# Tuning a nanobody against a glutaredoxin domain

The target is a glutaredoxin domain-containing protein.

Target sequence: MKQIDWYYHRNSCNSCTKAQEFLEQNNLTPVETVNCKKEPIDAGELKERLKKVDRVLVTRGKKILELDPKADAEEILSTAIGRSGNLRAPSMRQGSLLLVGYNDEIYTRLQ

Starting nanobody, numbered sequentially along the chain rather than by an antibody scheme: QVQLQESGGGLVQAGDSLRLSCAASGRTDDIEYMGWFRQAPGKEREFVAASRKKSHYADSVKGRFTISRNNAKNTVYLQMNSLKPEDTAVYYCVAAELLFPRHLHRAGAYDYWGQGTQVTVSS

Predicted starting complex, target first:
Amino acid sequence: MKQIDWYYHRNSCNSCTKAQEFLEQNNLTPVETVNCKKEPIDAGELKERLKKVDRVLVTRGKKILELDPKADAEEILSTAIGRSGNLRAPSMRQGSLLLVGYNDEIYTRLQ
Amino acid sequence: QVQLQESGGGLVQAGDSLRLSCAASGRTDDIEYMGWFRQAPGKEREFVAASRKKSHYADSVKGRFTISRNNAKNTVYLQMNSLKPEDTAVYYCVAAELLFPRHLHRAGAYDYWGQGTQVTVSS
Repeated sequence: MKQIDWYYHRNSCNSCTKAQEFLEQNNLTPVETVNCKKEPIDAGELKERLKKVDRVLVTRGKKILELDPKADAEEILSTAIGRSGNLRAPSMRQGSLLLVGYNDEIYTRLQ
Repeated sequence: QVQLQESGGGLVQAGDSLRLSCAASGRTDDIEYMGWFRQAPGKEREFVAASRKKSHYADSVKGRFTISRNNAKNTVYLQMNSLKPEDTAVYYCVAAELLFPRHLHRAGAYDYWGQGTQVTVSS
């Protein structure tokens, strides 16, 4: 499985615990880790991080939205940013693929 | 925001056992890894053991030391058996909010450090 370039984490969050367990079980150590409580990623910073991204997968319940940063920029911001005004955790980027949120299926999309 | 307090150090003979304890206080809900480093005189701090879901050990202590946790009391323990003079060091309790197994040996990866407790093993 290819390396994870960065991983965005919220402590005391069940989904983030499951994401961390997935990474550990697969011997994946993100090159960069970001603690959302210390370094929240807002919409402006998300836009900057999207410049390296060709595909965005965002969870919506059990569903996965597949979005294109060029065509779907506004939908990405409205679905990936939570009520706090910051990027939903857990999130991670593998190459040009950004995954936002957690459900039982989204990590099957990692390469 | 998290304070770590070690206890249980002391002077023992080679072959003896000691049990170290470390209590965490403050904003402990965000702690995921707790563990131990040690520093012998004139040497760099070195990884001893850490625990989250699983326990991890330095090769030099594997089989002799056992890490355990009481999450309800936010306390981590290090049971040190078959102590050797080369185990003589100041032992530091450490904790991290986010850390992956590949980096457990890196002192800089830990957010919180105790003040240390001396363990001296005489031959």

Every structure and change in binding described here is computed, not measured.

## CDR1 and CDR3

The first variant combines D29N and F100W, and its predicted binding is, in a word, better. In the binder's CDR3, Phe100 lies against the target's Tyr7, Pro30 and Thr33 and its helix residues Gln20, Leu23 and Glu24. Tryptophan covers much the same patch, reaches Thr29 and makes a hydrogen bond to Thr33. In CDR1, Asn29 keeps the backbone hydrogen bond that Asp29 makes to target Ser12.

The larger ring could explain the gain, but so could removing a negative charge from CDR1. Both mutations go into the template, the best design so far and the base for the next variant.

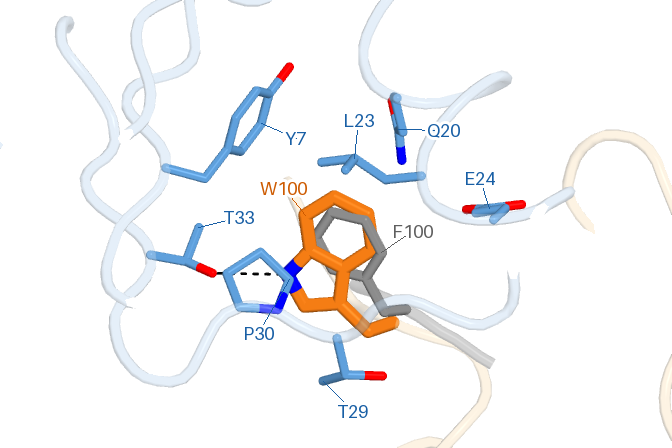
F100W beside target Tyr7, Leu23, Pro30 and Thr33, with the old side chain in gray, the new one in orange and target residues in blue. These views use one predicted model apiece and draw its polar contacts as dashes; some don't hold up in repeat predictions, and the text doesn't count them.

R27S with L99Q is predicted to render the binder about as potent as the template. Serine removes a CDR1 positive charge that sits near target Lys37 and makes no lasting contact of its own. In CDR3, residue 99 only grazes target Gln20 and Glu24, whether it is leucine or glutamine. Relieving the possible repulsion brings no net benefit in this pair, and the template stays.

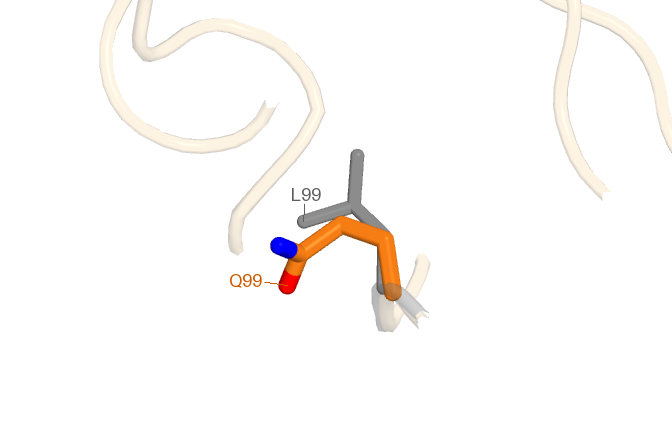
L99Q, with no target residue near enough to draw.

As a result of L98V and D111Y, both in CDR3, predicted affinity decreases. Binder Leu98 rests on His9 and Thr33 in the target's strands, while binder Asp111 forms a salt bridge with target Lys38. Neither replacement can be placed reliably. Valine may be too short to reach the strands, and tyrosine lacks the charge for a salt bridge, so either could be responsible. Neither is kept.

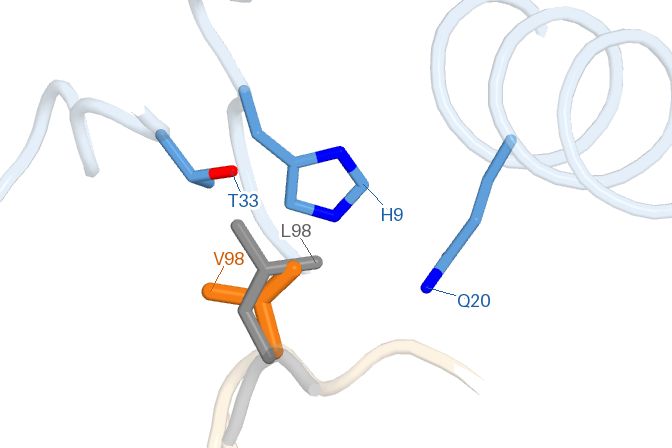
L98V with target His9, Gln20 and Thr33.

Swapping in L98F alone is expected to leave the nanobody a much weaker binder. The model offers no trustworthy placement for phenylalanine to compare with leucine's fit against target His9 and Thr33. Since both side chains are hydrophobic, shape is the likely issue: a broad, rigid ring may not fit where leucine does. Leu98 stays.

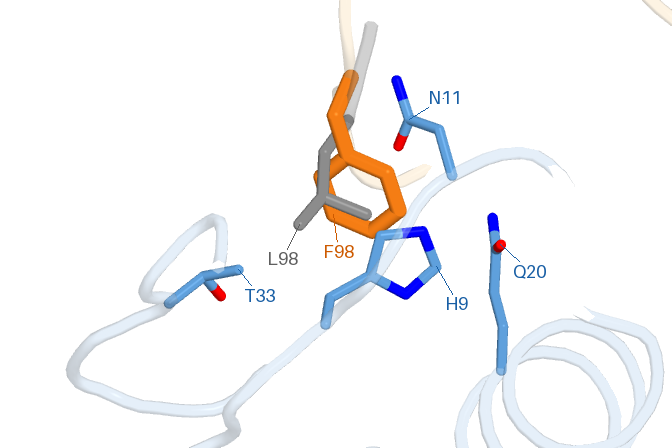
L98F with target His9, Asn11, Gln20 and Thr33.

## The edges of CDR2 and CDR1

For K54S, the predicted direction of binding is roughly flat. This CDR2 position has no persistent contact with the target as either lysine or serine. Elsewhere, the salt bridge from binder Glu97 to target Lys38 disappears without an evident cost. The template is unchanged.

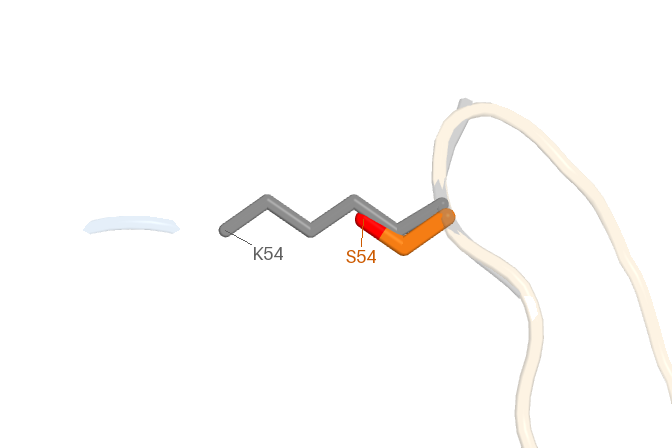
K54S, with no target residue within drawing range.

The predicted affinity conferred by R27Y and Y33F trails that of the template. Before these CDR1 mutations, Arg27 sits near the like charge of target Lys37, and Tyr33 just brushes target Glu24. Where the new rings settle is uncertain, and such slight original contacts do not explain the decline. Both mutations are dropped.

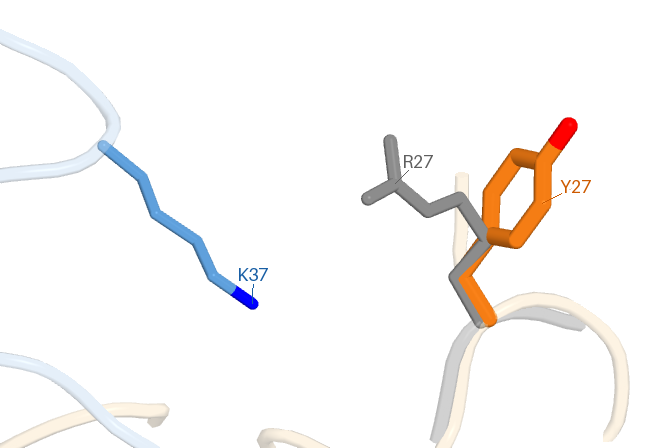
R27Y with target Lys37.

## The CDR3 stretch from 98 to 102

If I had to sum up the prediction for L98T with W100M, it would be "much worse." Threonine puts a shorter, polar side chain where leucine meets target His9 and Thr33. Methionine replaces the broad ring lying against target Tyr7, Leu23 and Pro30 with a flexible chain. The new contacts cannot be read with confidence, though losing hydrophobic surface at both positions is a plausible cause. The template stands.

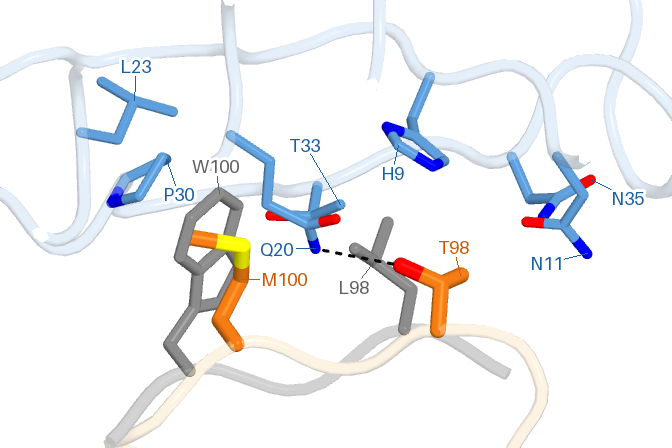
W100M and L98T with target residues including His9, Leu23, Pro30 and Thr33.

W100F with R102K is predicted to render the binder more potent than the template. The restored Phe100 returns to its original patch, giving up tryptophan's hydrogen bond to target Thr33 and its contact with Thr29. Binder Lys102 now settles against Thr29, which arginine only skims in the template. Binder Leu99 also gains a backbone hydrogen bond to target Gln20, while binder Glu32 loses its hydrogen bond to target Asn11.

Tryptophan is therefore dispensable, at least alongside Lys102. The pair may let the loop sit more comfortably, but neither mutation can take the credit alone. This variant becomes the template, differing from the start by D29N and R102K.

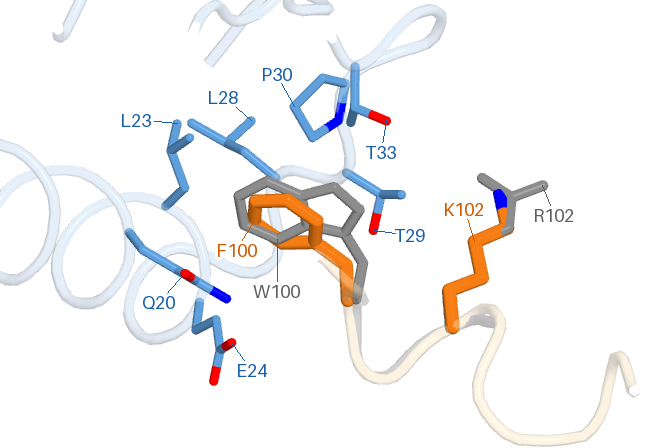
W100F and R102K with target residues including Leu23, Glu24, Thr29, Pro30 and Thr33.

## CDR1 and CDR2 at the target's helix

As a result of E32I, computed affinity decreases sharply. In the template, Glu32 of CDR1 makes only glancing contact with target Asn11 and Gln20, and the model cannot confidently position its replacement. Both neighbors carry polar amides, so a branched hydrocarbon could crowd them or displace water without offering a hydrogen bond in return. The mutation is discarded.

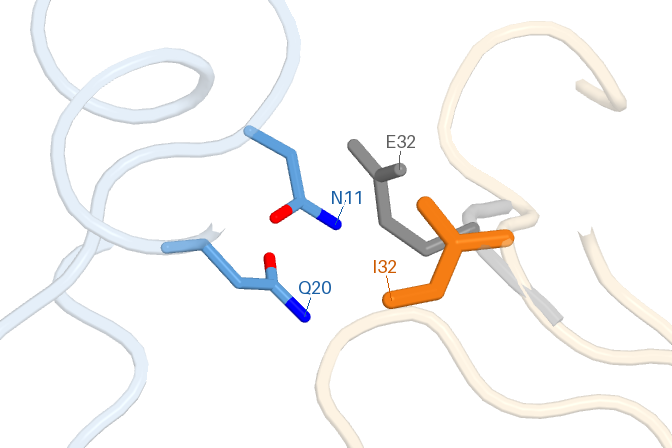
E32I with target Asn11 and Gln20.

Swapping in E32N is expected to leave the nanobody a much stronger binder. Asn32 makes a hydrogen bond to target Gln20, which glutamate hardly engages. Asparagine is shorter and uncharged, and its amide can both donate and accept hydrogen bonds. Together with the isoleucine result, this suggests that the site rewards a compact polar partner, and that removing the charge is not enough.

The gain comes even though binder Asp30 loses its packing against target Asn11 and its hydrogen bond to Ser12. E32N joins the template.

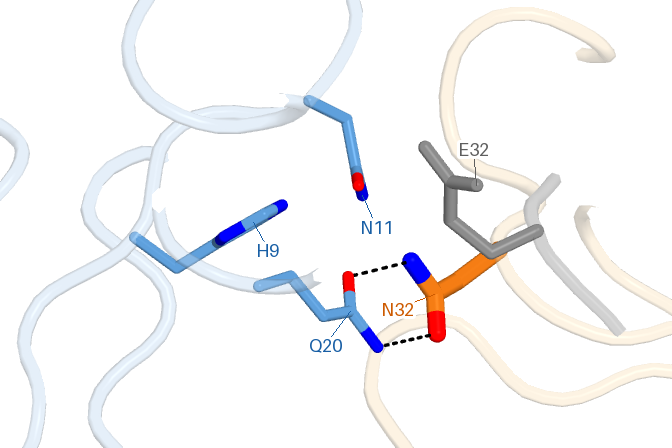
E32N with target His9, Asn11 and Gln20.

For R52S, the predicted direction of binding is steeply downward. Arg52 in CDR2 lies against Gln20 on the target's helix and forms salt bridges with Glu21 and Glu24. Serine, short and neutral, maintains none of these contacts. Binder Lys53 comes to rest against target Glu21, and binder Glu97 loses its hydrogen bond to target Asn35. The likely lesson is that this acidic face of the helix needs arginine's reach and charge, and Arg52 stays.

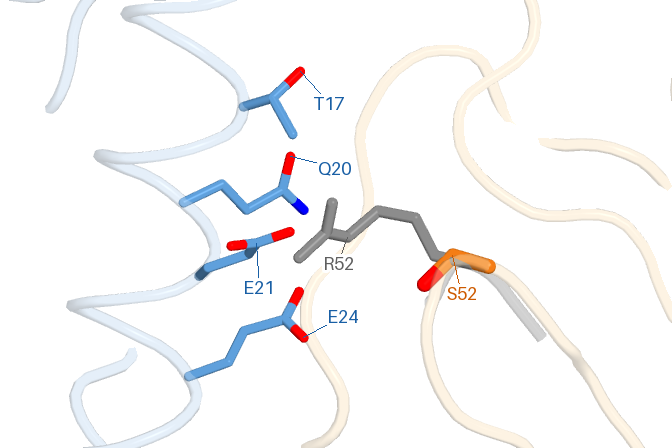
R52S with target Thr17, Gln20, Glu21 and Glu24.

## Across the target's strands and helix

The modelled affinity conferred by L98I and F100Y falls far behind the template's. Ile98 still contacts target His9 and Thr33. Tyr100 hydrogen-bonds to Thr33 and lies against Thr29 and Pro30, but loses phenylalanine's contacts with target Tyr7, Gln20, Leu23 and Glu24. The salt bridge from binder Asp111 to target Lys38 also goes.

The added hydroxyl may draw the ring away from the helix, trading broad packing for a hydrogen bond, although isoleucine's different branching could contribute too. Neither mutation is carried forward.

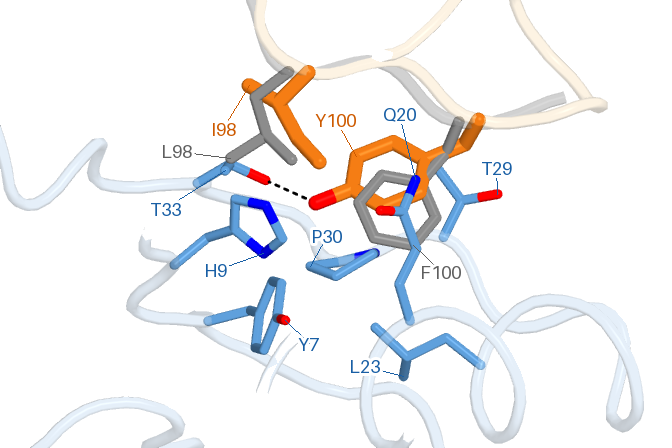
F100Y and L98I with target residues including Tyr7, His9, Leu23, Pro30 and Thr33.

Summed up briefly, R52G with E97S is predicted to be far worse. Glycine removes the binder side chain that pairs with target Glu21 and Glu24. In CDR3, serine removes the carboxylate of Glu97, a residue that forms a salt bridge with target Lys38, a hydrogen bond to Asn35 and a backbone hydrogen bond to Asn11.

No dependable arrangement emerges for the new residues. Given the R52S result, losing arginine could account for the drop, so the worth of Glu97 remains open. The template keeps both original residues.

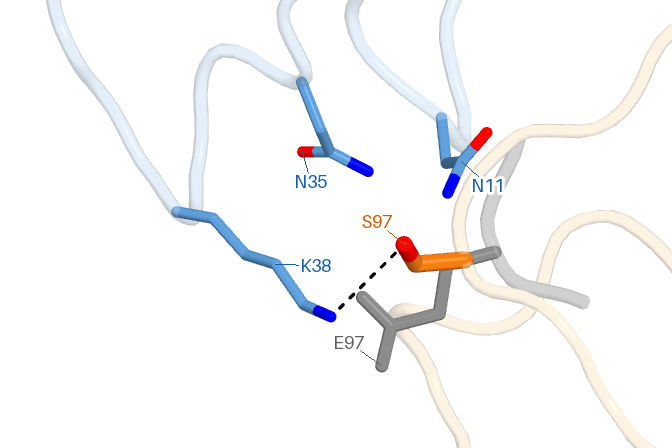
E97S with target Asn11, Asn35 and Lys38.

L99I is predicted to leave the binder about as potent as the template. Both versions of this CDR3 residue make a backbone hydrogen bond to target Gln20, an interaction that need not depend on the side chain. That fits the earlier neutral variant containing L99Q. With no clear gain, Leu99 remains.

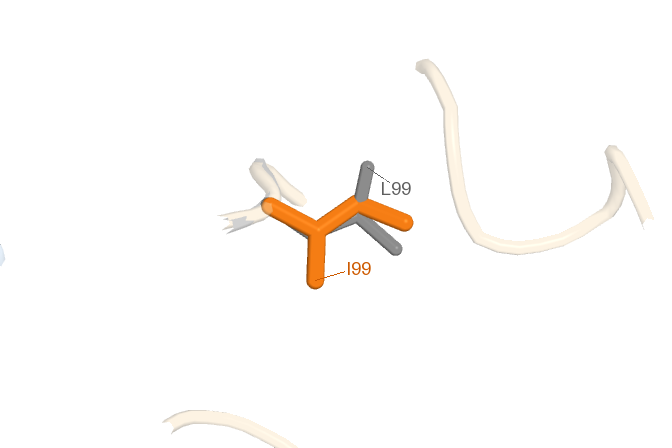
L99I, with no target residue close enough to show.

As a result of N29T and L98Q, predicted affinity drops steeply. In CDR1, residue 29 only brushes target Asn11 and Ser12, before and after. Gln98 still lies on target His9 and Thr33, but binder Phe100 trades its contact with Thr33 for one with target Thr29, and binder Asp111 loses its salt bridge to target Lys38. A polar residue at 98 may unsettle CDR3, though an effect of N29T cannot be excluded. The pair is set aside.

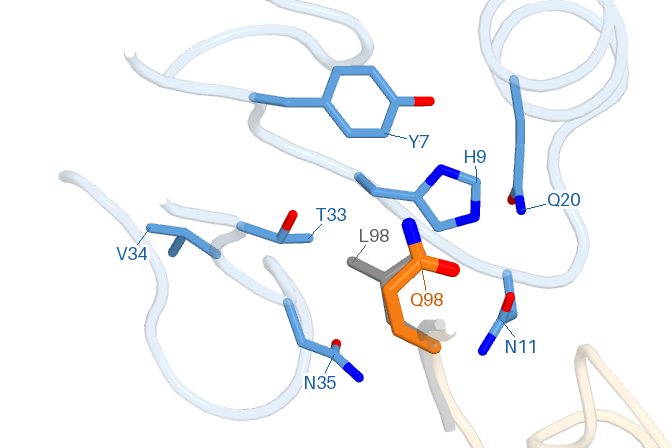
L98Q with target residues including Tyr7, His9, Thr33 and Asn35.

Swapping in N32M and L98I is expected to make the nanobody a far weaker binder. Met32 rests against target His9 and Gln20 but lacks asparagine's hydrogen bond, while Ile98 touches target Asn35 as well as His9 and Thr33. Binder Arg52 loses its contact with target Gln20 and its salt bridge to Glu21, which pairs with binder Lys53 instead. Binder Phe100 again exchanges target Thr33 for Thr29.

The added packing seems a poor substitute for the polar network at the helix, but the two mutations' effects cannot be separated. Neither is kept.

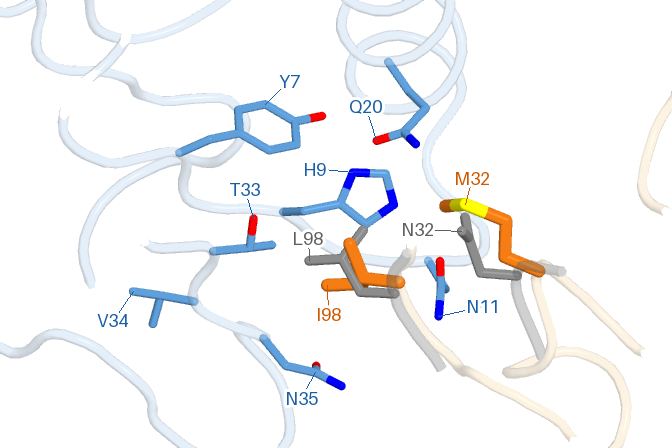
L98I and N32M with target residues including His9, Gln20, Thr33 and Asn35.

## The whole interface

The best design carries D29N, E32N and R102K. It is predicted to bind far better than the starting nanobody, and its interface is modelled with confidence.

Final sequence: QVQLQESGGGLVQAGDSLRLSCAASGRTNDINYMGWFRQAPGKEREFVAASRKKSHYADSVKGRFTISRNNAKNTVYLQMNSLKPEDTAVYYCVAAELLFPKHLHRAGAYDYWGQGTQVTVSS

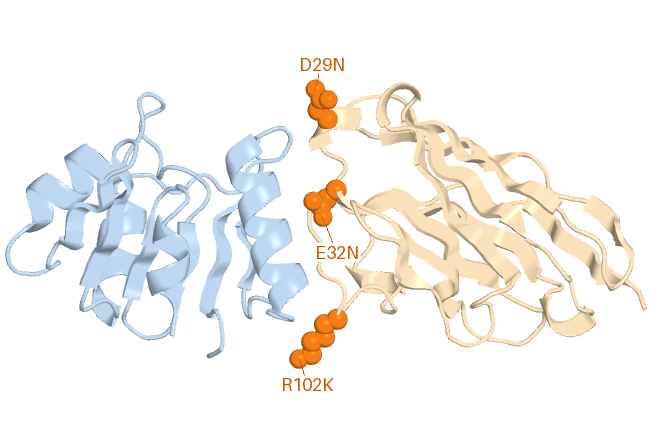
The final complex, with the target in pale blue, the binder in pale orange and side chains that differ from the start as orange spheres.

At the target's helix, the predictions favor a small, neutral hydrogen-bonding residue at binder position 32 and a long, positive one at 52. Asn32 pairs with target Gln20, and Arg52 with Glu21 and Glu24. Single mutations support both choices.

In CDR3, they favor leucine at 98 against target His9 and Thr33, and phenylalanine at 100 across the patch around Tyr7, Leu23 and Pro30, accompanied by lysine at 102 on target Thr29. The best design also keeps acidic partners for the target's lysines, with Asp30 facing Lys37 and Glu97 and Asp111 facing Lys38, although none is tested alone. Binder positions 54 and 99 appear tolerant of the changes tried.

The predictions argue against hydrophobic residues at 32 and against cutting back the arginine at 52. Methionine and tyrosine at 100 also fare poorly, though both come paired with a change at 98. That position is best left as leucine: every variant that replaces it, even with isoleucine, is predicted to bind more weakly.